The target was an anti-sigma factor antagonist from Pseudonocardiaceae.

Target sequence: MVGELLEVKPLRDVSGARVLGLAGEVDLSTAPTLEKAILAALTEVNGKKLVVDMAEVTFLASAGMSALIAGRERAVEKGVEMVIAATPHGAAYRSLEIAGLIEVLSVQQEVAPPV

Starting minibinder sequence: SLKEFLKYLKEILKSPNKKKRVEEFFSDKEKLKKFKEGFEEFKKVREEAIKNGDLEALARYYPVIDILALYEKIQQ

Folding the sequences together gives this model.
């Protein structure tokens, strides 16, 4: 896609969760990349938890919210807990908050909250 | 009507010059008033949709969210 500005980082493990890091913009053109990345990550979950880390996401449109919802539905199918990490003053958190999806998508402020 | 308002927002979002149209939209006193009214209705729908788990009802108002997100991005 010309002008695609979403980076999908290599999967990493933090405190028993698999972390999918993202940076840049999620809009109509890049939302398919986000959805594919989540679905791929779900095939490799070792600890039954996936964290979609959106702290470096600078723009999140409704197409990206649809991708996150689709990813959550697949995670439920596979018995995987999926959560979203986003900072409160970040673009992803604000968009999700306006949409009312903070609780629905289990949005948290940290990748690996204290036990 | 709210339905016609949402359709208009969708047309802006599909436009190749959407950034300019969003800037003009929020500079227009009457359109800003209509957006504020639509946003208040969206908040009511959002509250009910979350209570009922009705994500389809929420998605109907996504153009409101997208217009605001784009405007805020432009202002940064």
């Amino acid at each position: 896609m010309v002008g695609e500005l979403l980076e999908v980082k290599p999967l990493r493990d933090v405190s028993g969760a698999r972390v999918l890091g993202l940076a840049g913009e999620v809009d109509l053109s890049t939302a398919p990349t986000l959805e594919k990345a989540i679905l791929a990550a779900l095939t490799e979950v070792n600890g039954k938890k996936l964290v979609v880390d959106m702290a470096e996401v600078t723009f999140l449109a409704s197409a990206g919210m649809s991708a996150l919802i689709a990813g959550r539905e697949r995670a439920v199918e596979k018995g995987v807990e999926m959560v979203i990490a986003a900072t409160p003053h970040g673009a992803a958190y604000r968009s999700l908050e306006i949409a009312g999806l903070i609780e629905v998508l289990s949005v948290q402020q940290e990748v690996a909250p204290p036990v | 009507s709210l339905k016609e308002f949402l359709k208009y927002l969708k047309e802006i979002l599909k436009s190749p010059n959407k950034k300019k149209r969003v800037e003009e939209f929020f500079s227009d006193k009457e359109k800003l008033k209509k957006f504020k009214e639509g946003f208040e209705e969206f908040k009511k729908v959002r509250e009910e949709a979350i209570k009922n788990g009705d994500l389809e009802a929420l998605a109907r108002y996504y153009p409101v969210i997208d217009i605001l997100a784009l405007y805020e991005k432009i202002q940064q």

All structures and effects on binding were computed rather than measured, with each outcome reflecting how a structure prediction model rated the interface.

The binder replacement L68Y, in helix 4, was predicted to be deleterious relative to the starting design. The leucine had only grazed target R94 and I98, whereas the tyrosine formed a hydrogen bond to R94 and rested against I98. These added contacts did not explain the loss, although an aromatic ring may have been awkward to accommodate here. The starting design remained the parent.

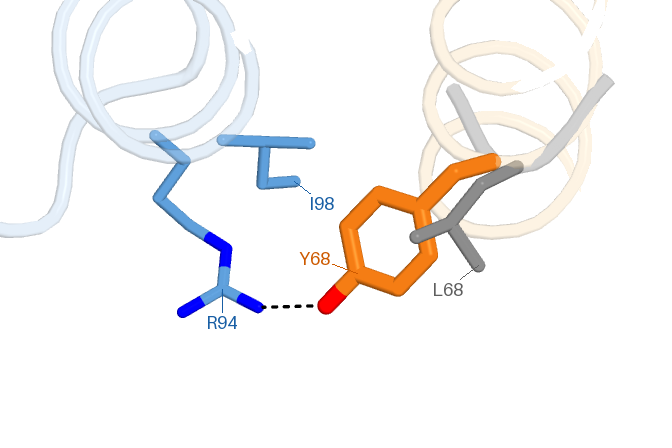
Binder replacement L68Y beside target R94 and I98, with the old side chain in gray, the new one in orange and target residues in blue. Dashes in these pictures mark polar contacts in a single prediction; the description keeps to bonds found in a majority of the models.

The E72Y mutant, also in helix 4, was predicted to be neutral. The glutamate had lain against target R94 and formed a salt bridge with it. Tyrosine kept the packing without the charge pair, and binder F42 lost contact with target I98. A ring lying against arginine may have compensated for the salt bridge. The replacement was not kept.

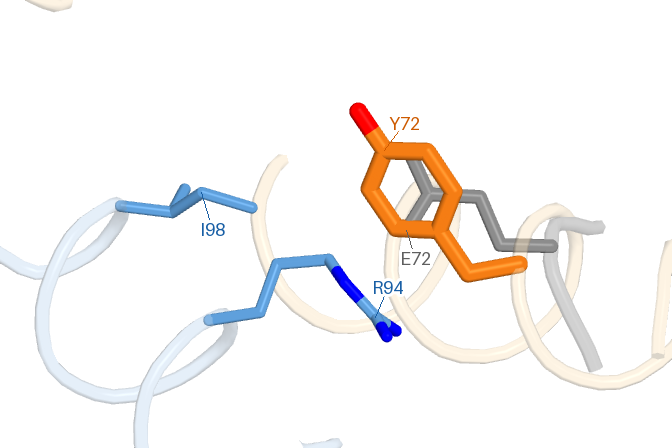
Binder replacement E72Y, shown with target R94 and I98.

L58F, earlier in helix 4, was inferior to the parent by the score. Leucine had made only glancing contact with target A99 and L101, and phenylalanine packed against both. However, binder F42 again lost its contact with target I98, suggesting that the ring was accommodated at some cost to packing elsewhere.

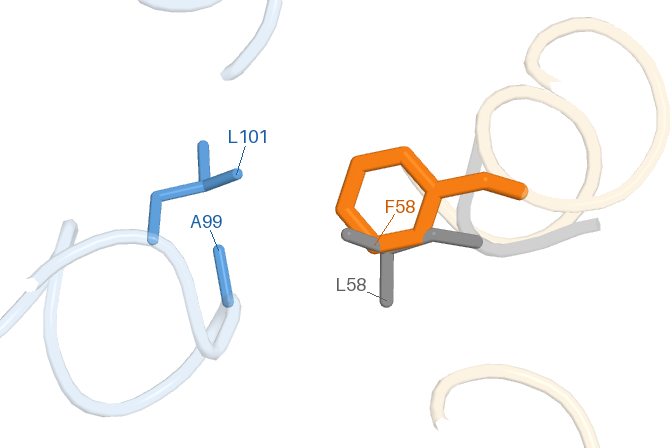
Binder replacement L58F near target A99 and L101.

At the same position, L58I gave a large predicted gain. Isoleucine only brushed target A99 and no longer reached L101, while binder R46 gained packing against target I98. So small a change in contacts did not readily account for the size of the effect. The β-branched side chain, as hydrophobic as leucine but differently shaped, may have let neighboring residues settle more favorably. This mutant became the parent.

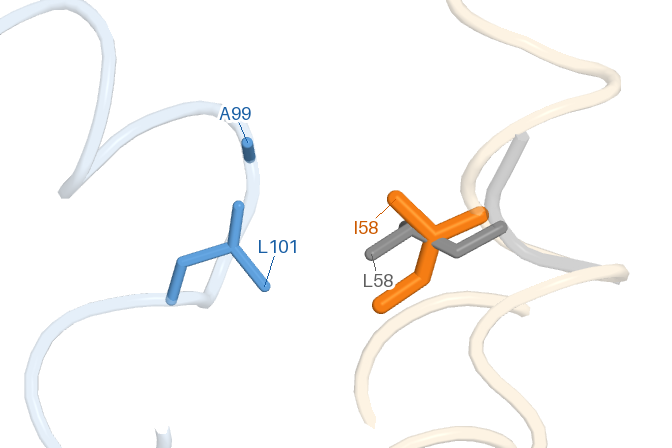
Binder replacement L58I near target A99 and L101.

The E56K mutant was less likely to bind, by the model, than the new parent. Neither glutamate nor lysine at this helix 4 position made a persistent contact with the target, so direct interactions offered no explanation. The charge reversal might have acted through longer-range electrostatics or through the binder's own structure.

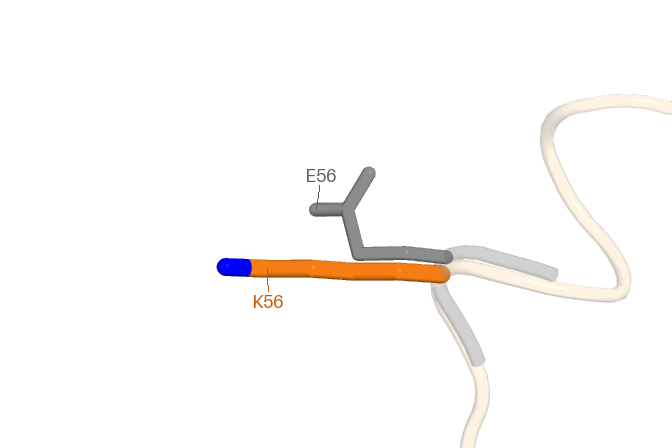
Binder replacement E56K, with no target residue near enough to be drawn.

L68F was predicted to be strongly deleterious. In place of the leucine's light contact with target R94 and I98, phenylalanine packed against I98, without the hydrogen bond that tyrosine had made to R94. Both aromatic replacements thus fell below their respective parents, which suggested that a rigid ring suited this site poorly even when it reached the target.

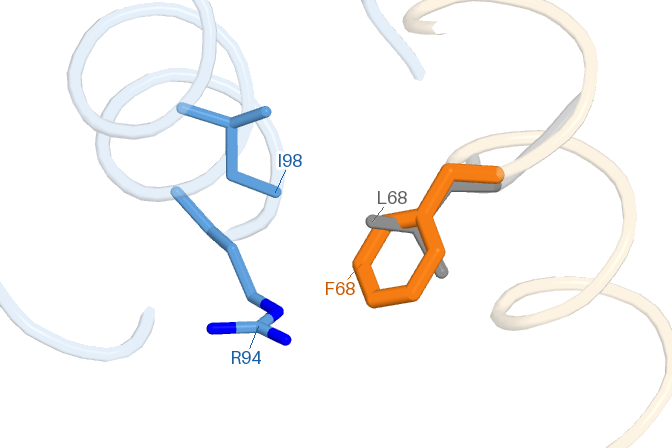
Binder replacement L68F alongside target R94 and I98.

The I58W replacement produced a predicted loss. Where isoleucine had just reached target A99, tryptophan spread across target M65, I69, A99 and L101 and formed a hydrogen bond to the A99 backbone. Meanwhile, binder Y62 came away from target S62. As with phenylalanine at this position, local contacts were gained while another was lost, consistent with excess bulk disturbing the wider fit. Binder I58 was retained.

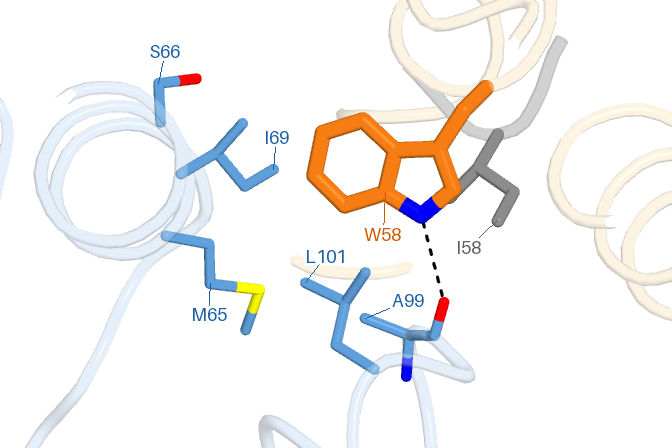
Binder replacement I58W among target M65, S66, I69, A99 and L101.

In helix 3, R46W was far inferior by the score. The arginine had donated a hydrogen bond to the backbone of target I98 and lain along I98, A99 and G100. Tryptophan retained only the A99 contact, and the binder shifted on the target. Binder E47 met target G100, and binder I50 moved from G100 to target I69 and L101, while binder F42 and Y62 parted from target I98 and S62, respectively. The rearrangement suggested that the arginine's grip on the backbone helped to position the binder.

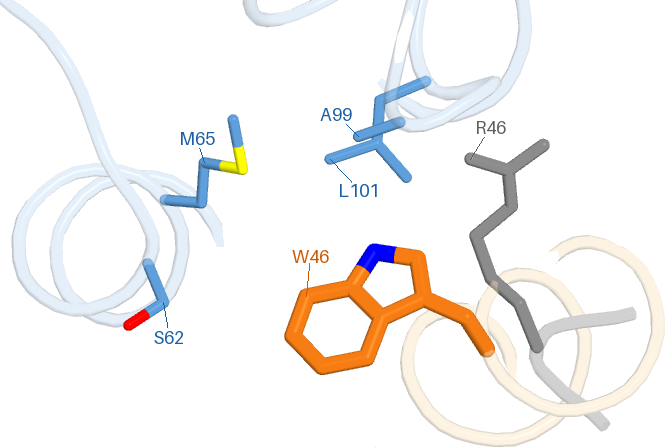
Binder replacement R46W with target S62, M65, A99 and L101, the parent binder being superimposed on the new pose.

D66N, in helix 4, resulted in a large predicted loss. The aspartate had sat against target S62, forming hydrogen bonds with both its backbone and its side chain. With asparagine, the model could not place the binder reliably. Because the two side chains are nearly the same size, the result pointed to a need for the charged carboxylate, which can accept hydrogen bonds through both oxygens.

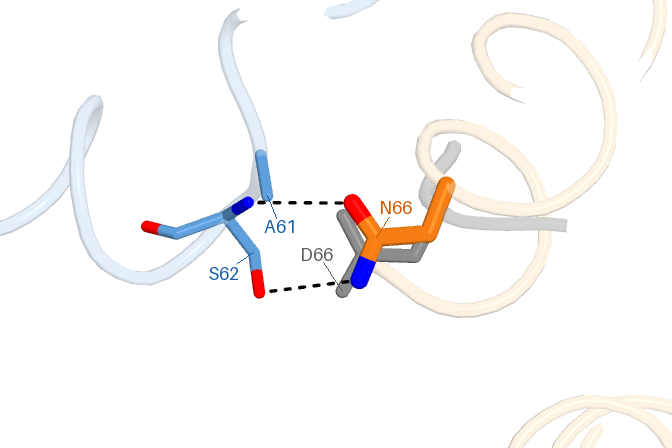
Binder replacement D66N next to target A61 and S62.

K73H, toward the end of helix 4, was predicted to be beneficial. Lysine had formed a salt bridge with target E25 and leaned on target F59. Histidine kept the F59 contact and engaged E25 through a hydrogen bond instead, and binder I65 gained contact with target I98. The compact imidazole ring may have suited the neighboring phenylalanine better than a flexible lysine did, while still offering a polar partner to E25. K73H was carried forward together with L58I.

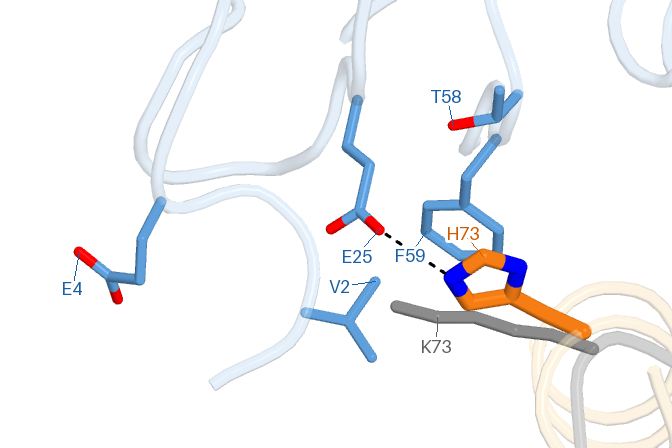
Binder replacement K73H, shown with target V2, E4, E25, T58 and F59.

By the model, the helix 3 mutant F42Y was less likely to bind than this parent. Both rings packed against target I98, and the tyrosine hydroxyl added a hydrogen bond to its backbone, so the contacts alone did not explain the outcome. Binder R46 already bonded to that backbone in the parent, and a further polar group there may not have repaid the cost of shedding water.

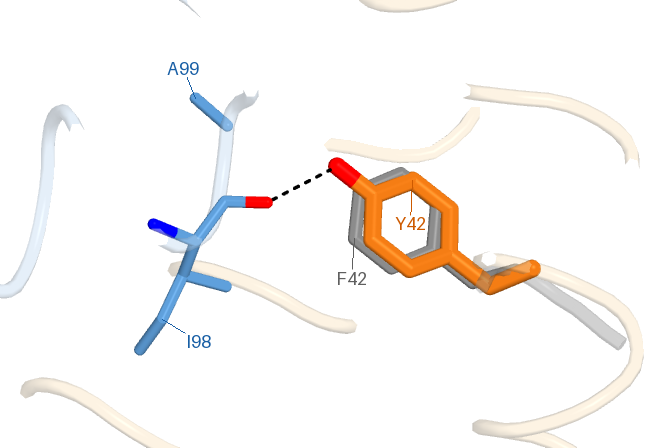
Binder replacement F42Y beside target I98 and A99.

The converse change in helix 4, Y62F, was comparable to the parent by the score. Phenylalanine rested against target S62 just as tyrosine had. In this background the ring therefore appeared sufficient, with little contribution from the hydroxyl. The parent kept its tyrosine.

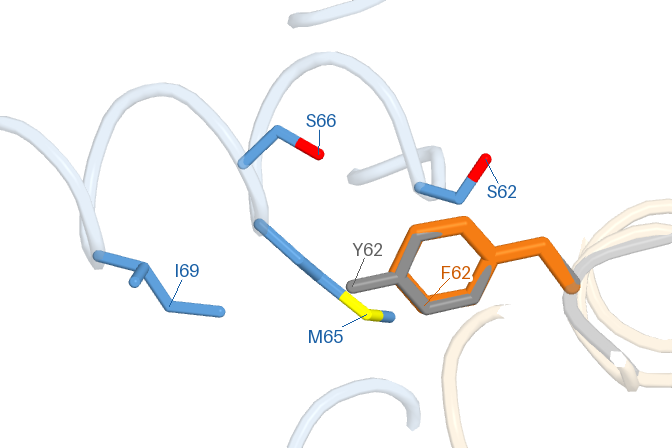
Binder replacement Y62F near target S62, M65, S66 and I69.

The E72R replacement was predicted to be deleterious. It removed the salt bridge and packing with target R94 and placed a positive charge close to that arginine. Elsewhere, binder I65 exchanged target I98 for M65, and binder A69 came against target F59. Since uncharged tyrosine had been tolerated here, repulsion was a more plausible cause than the missing salt bridge alone.

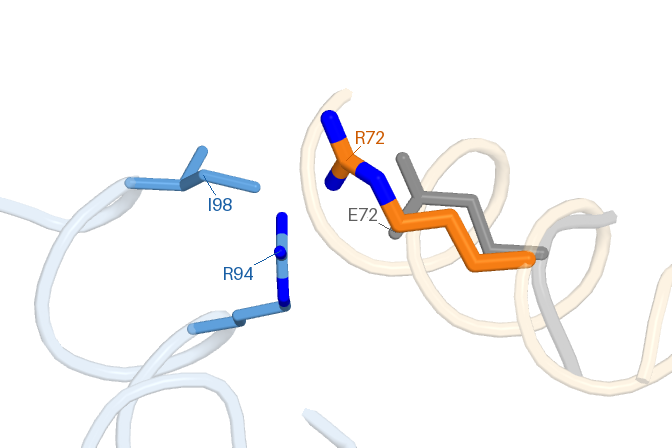
Binder replacement E72R, shown with target R94 and I98.

Q75N, near the binder's C terminus, gave neither a predicted gain nor a predicted loss. Neither amide side chain was in sustained contact with the target, so shortening the residue by a methylene group presumably mattered little to the interface. It was not adopted.

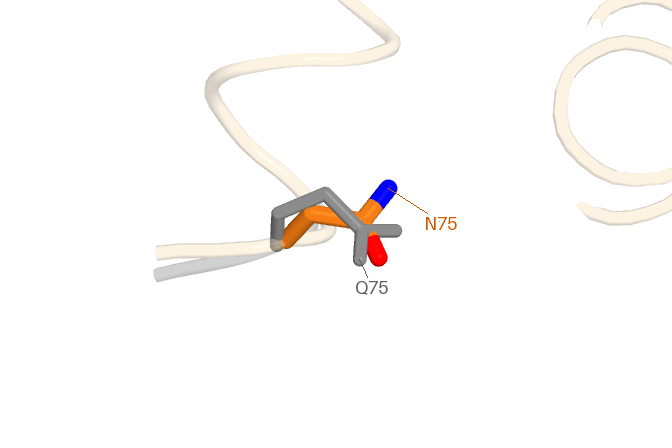
Binder replacement Q75N, with no target residue close enough to appear.

The E72K mutant was inferior to the parent by the score. Unlike glutamate, which paired with target R94, lysine found no lasting partner on the target, and binder I65 again moved from target I98 to M65. Together with the arginine mutant, this supported the inference that positive charge was disfavored opposite R94.

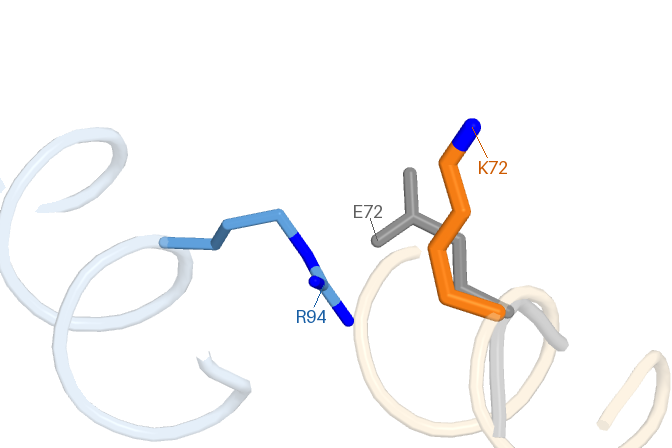
Binder replacement E72K, shown with target R94.

With A69I in helix 4, the design was more likely to bind, by the model. Alanine had only skimmed target F59, L60 and S95, whereas isoleucine packed against F59 and S95, probably filling space that the methyl group had left open. Other contacts adjusted as well. Binder F42 moved from target I98 to A99, binder R46 left I98 and transferred its hydrogen bond to the A99 backbone, and binder I58 gained packing against target L101. A69I joined L58I and K73H in the parent.

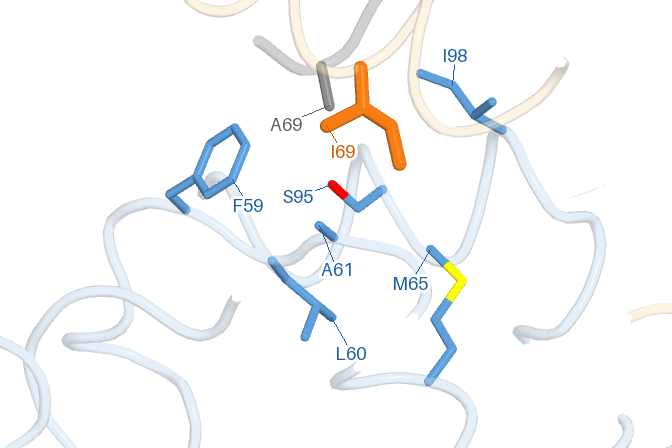
Binder replacement A69I among target F59, L60, A61, M65, S95 and I98.

R46L was predicted to be strongly deleterious in this background. Arginine had bonded to the backbone of target A99 and lain against G100, but leucine scarcely reached A99. The contacts of binder F42 with target A99 and of binder I58 with target L101 also disappeared. As with tryptophan, a hydrophobic side chain seemed unable to substitute for the reach and hydrogen bonding of arginine.

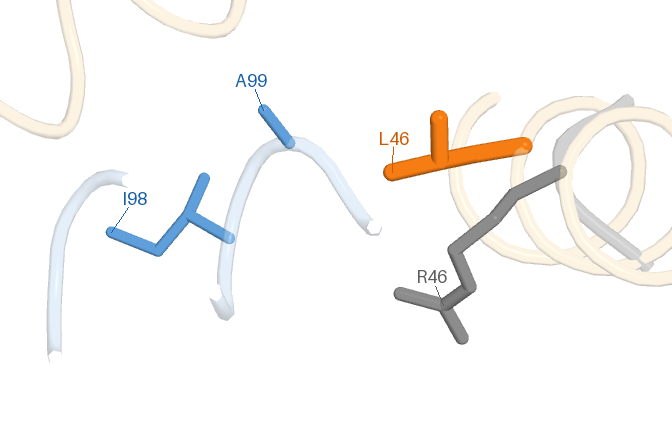
Binder replacement R46L with target I98 and A99, the parent binder being superimposed on the new pose.

The D66L mutant was far less likely to bind, by the model. Leucine could not reproduce the aspartate's hydrogen bonds to the backbone and hydroxyl of target S62, and no dependable binding arrangement was obtained. The similar results with a polar amide and a hydrophobic side chain suggested that the carboxylate anchored this part of the interface. The parent was left unchanged.

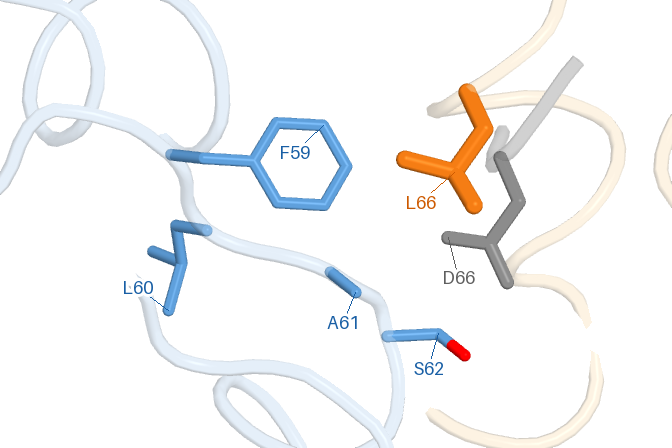
Binder replacement D66L near target F59, L60, A61 and S62.

The best design overall carried L58I, A69I and K73H. It was far superior to the starting design by the score, and its interface was predicted with confidence.

Final minibinder sequence: SLKEFLKYLKEILKSPNKKKRVEEFFSDKEKLKKFKEGFEEFKKVREEAIKNGDLEAIARYYPVIDILILYEHIQQ

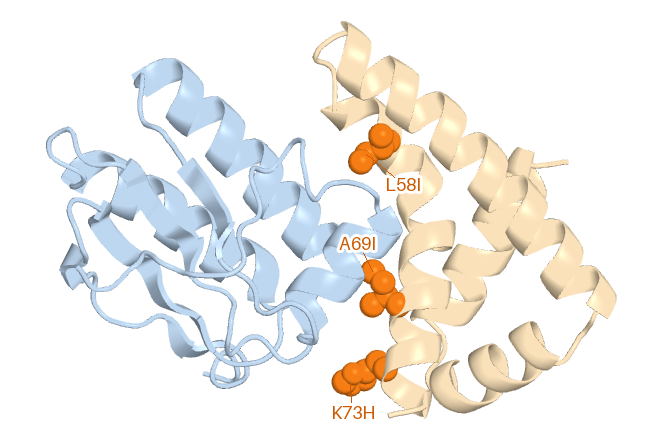
The whole final complex, with the target in pale blue, the binder in pale orange and the side chains that differ from the starting design as orange spheres.

Taken together, the predictions favored a binder with polar anchors on the target backbone and closely fitted hydrophobic packing around them. Binder D66 supplied a carboxylate to the backbone and hydroxyl of target S62, while binder R46 supplied a long hydrogen bond donor to the backbone of target A99 and lay against G100. Every replacement tried at either anchor gave a large predicted loss.

For packing, the model preferred isoleucine at binder position 58, against target L101, and at binder position 69, against target F59 and S95. It also favored phenylalanine over tyrosine at binder position 42, beside target A99, and leucine at binder position 68, beside target I98. Further hydrophobic contacts, untested by replacement, joined binder F39 to target I98, binder L55 to target I69 and V104, and binder I65 to target M65 and A99.

Near the end of helix 4, histidine was preferred to lysine at binder position 73, against target F59, although its hydrogen bond to target E25 was not among the final contacts. Binder position 72 accepted glutamate or tyrosine opposite target R94. Either tyrosine or phenylalanine served at binder position 62, but that comparison preceded the final design, in which the tyrosine also bonded to target S66.

The predictions argued against giving up binder R46 or D66, placing positive charge at binder positions 56 or 72, and introducing aromatic rings at binder positions 58 or 68, where aliphatic side chains were favored even though the rings touched the target more extensively.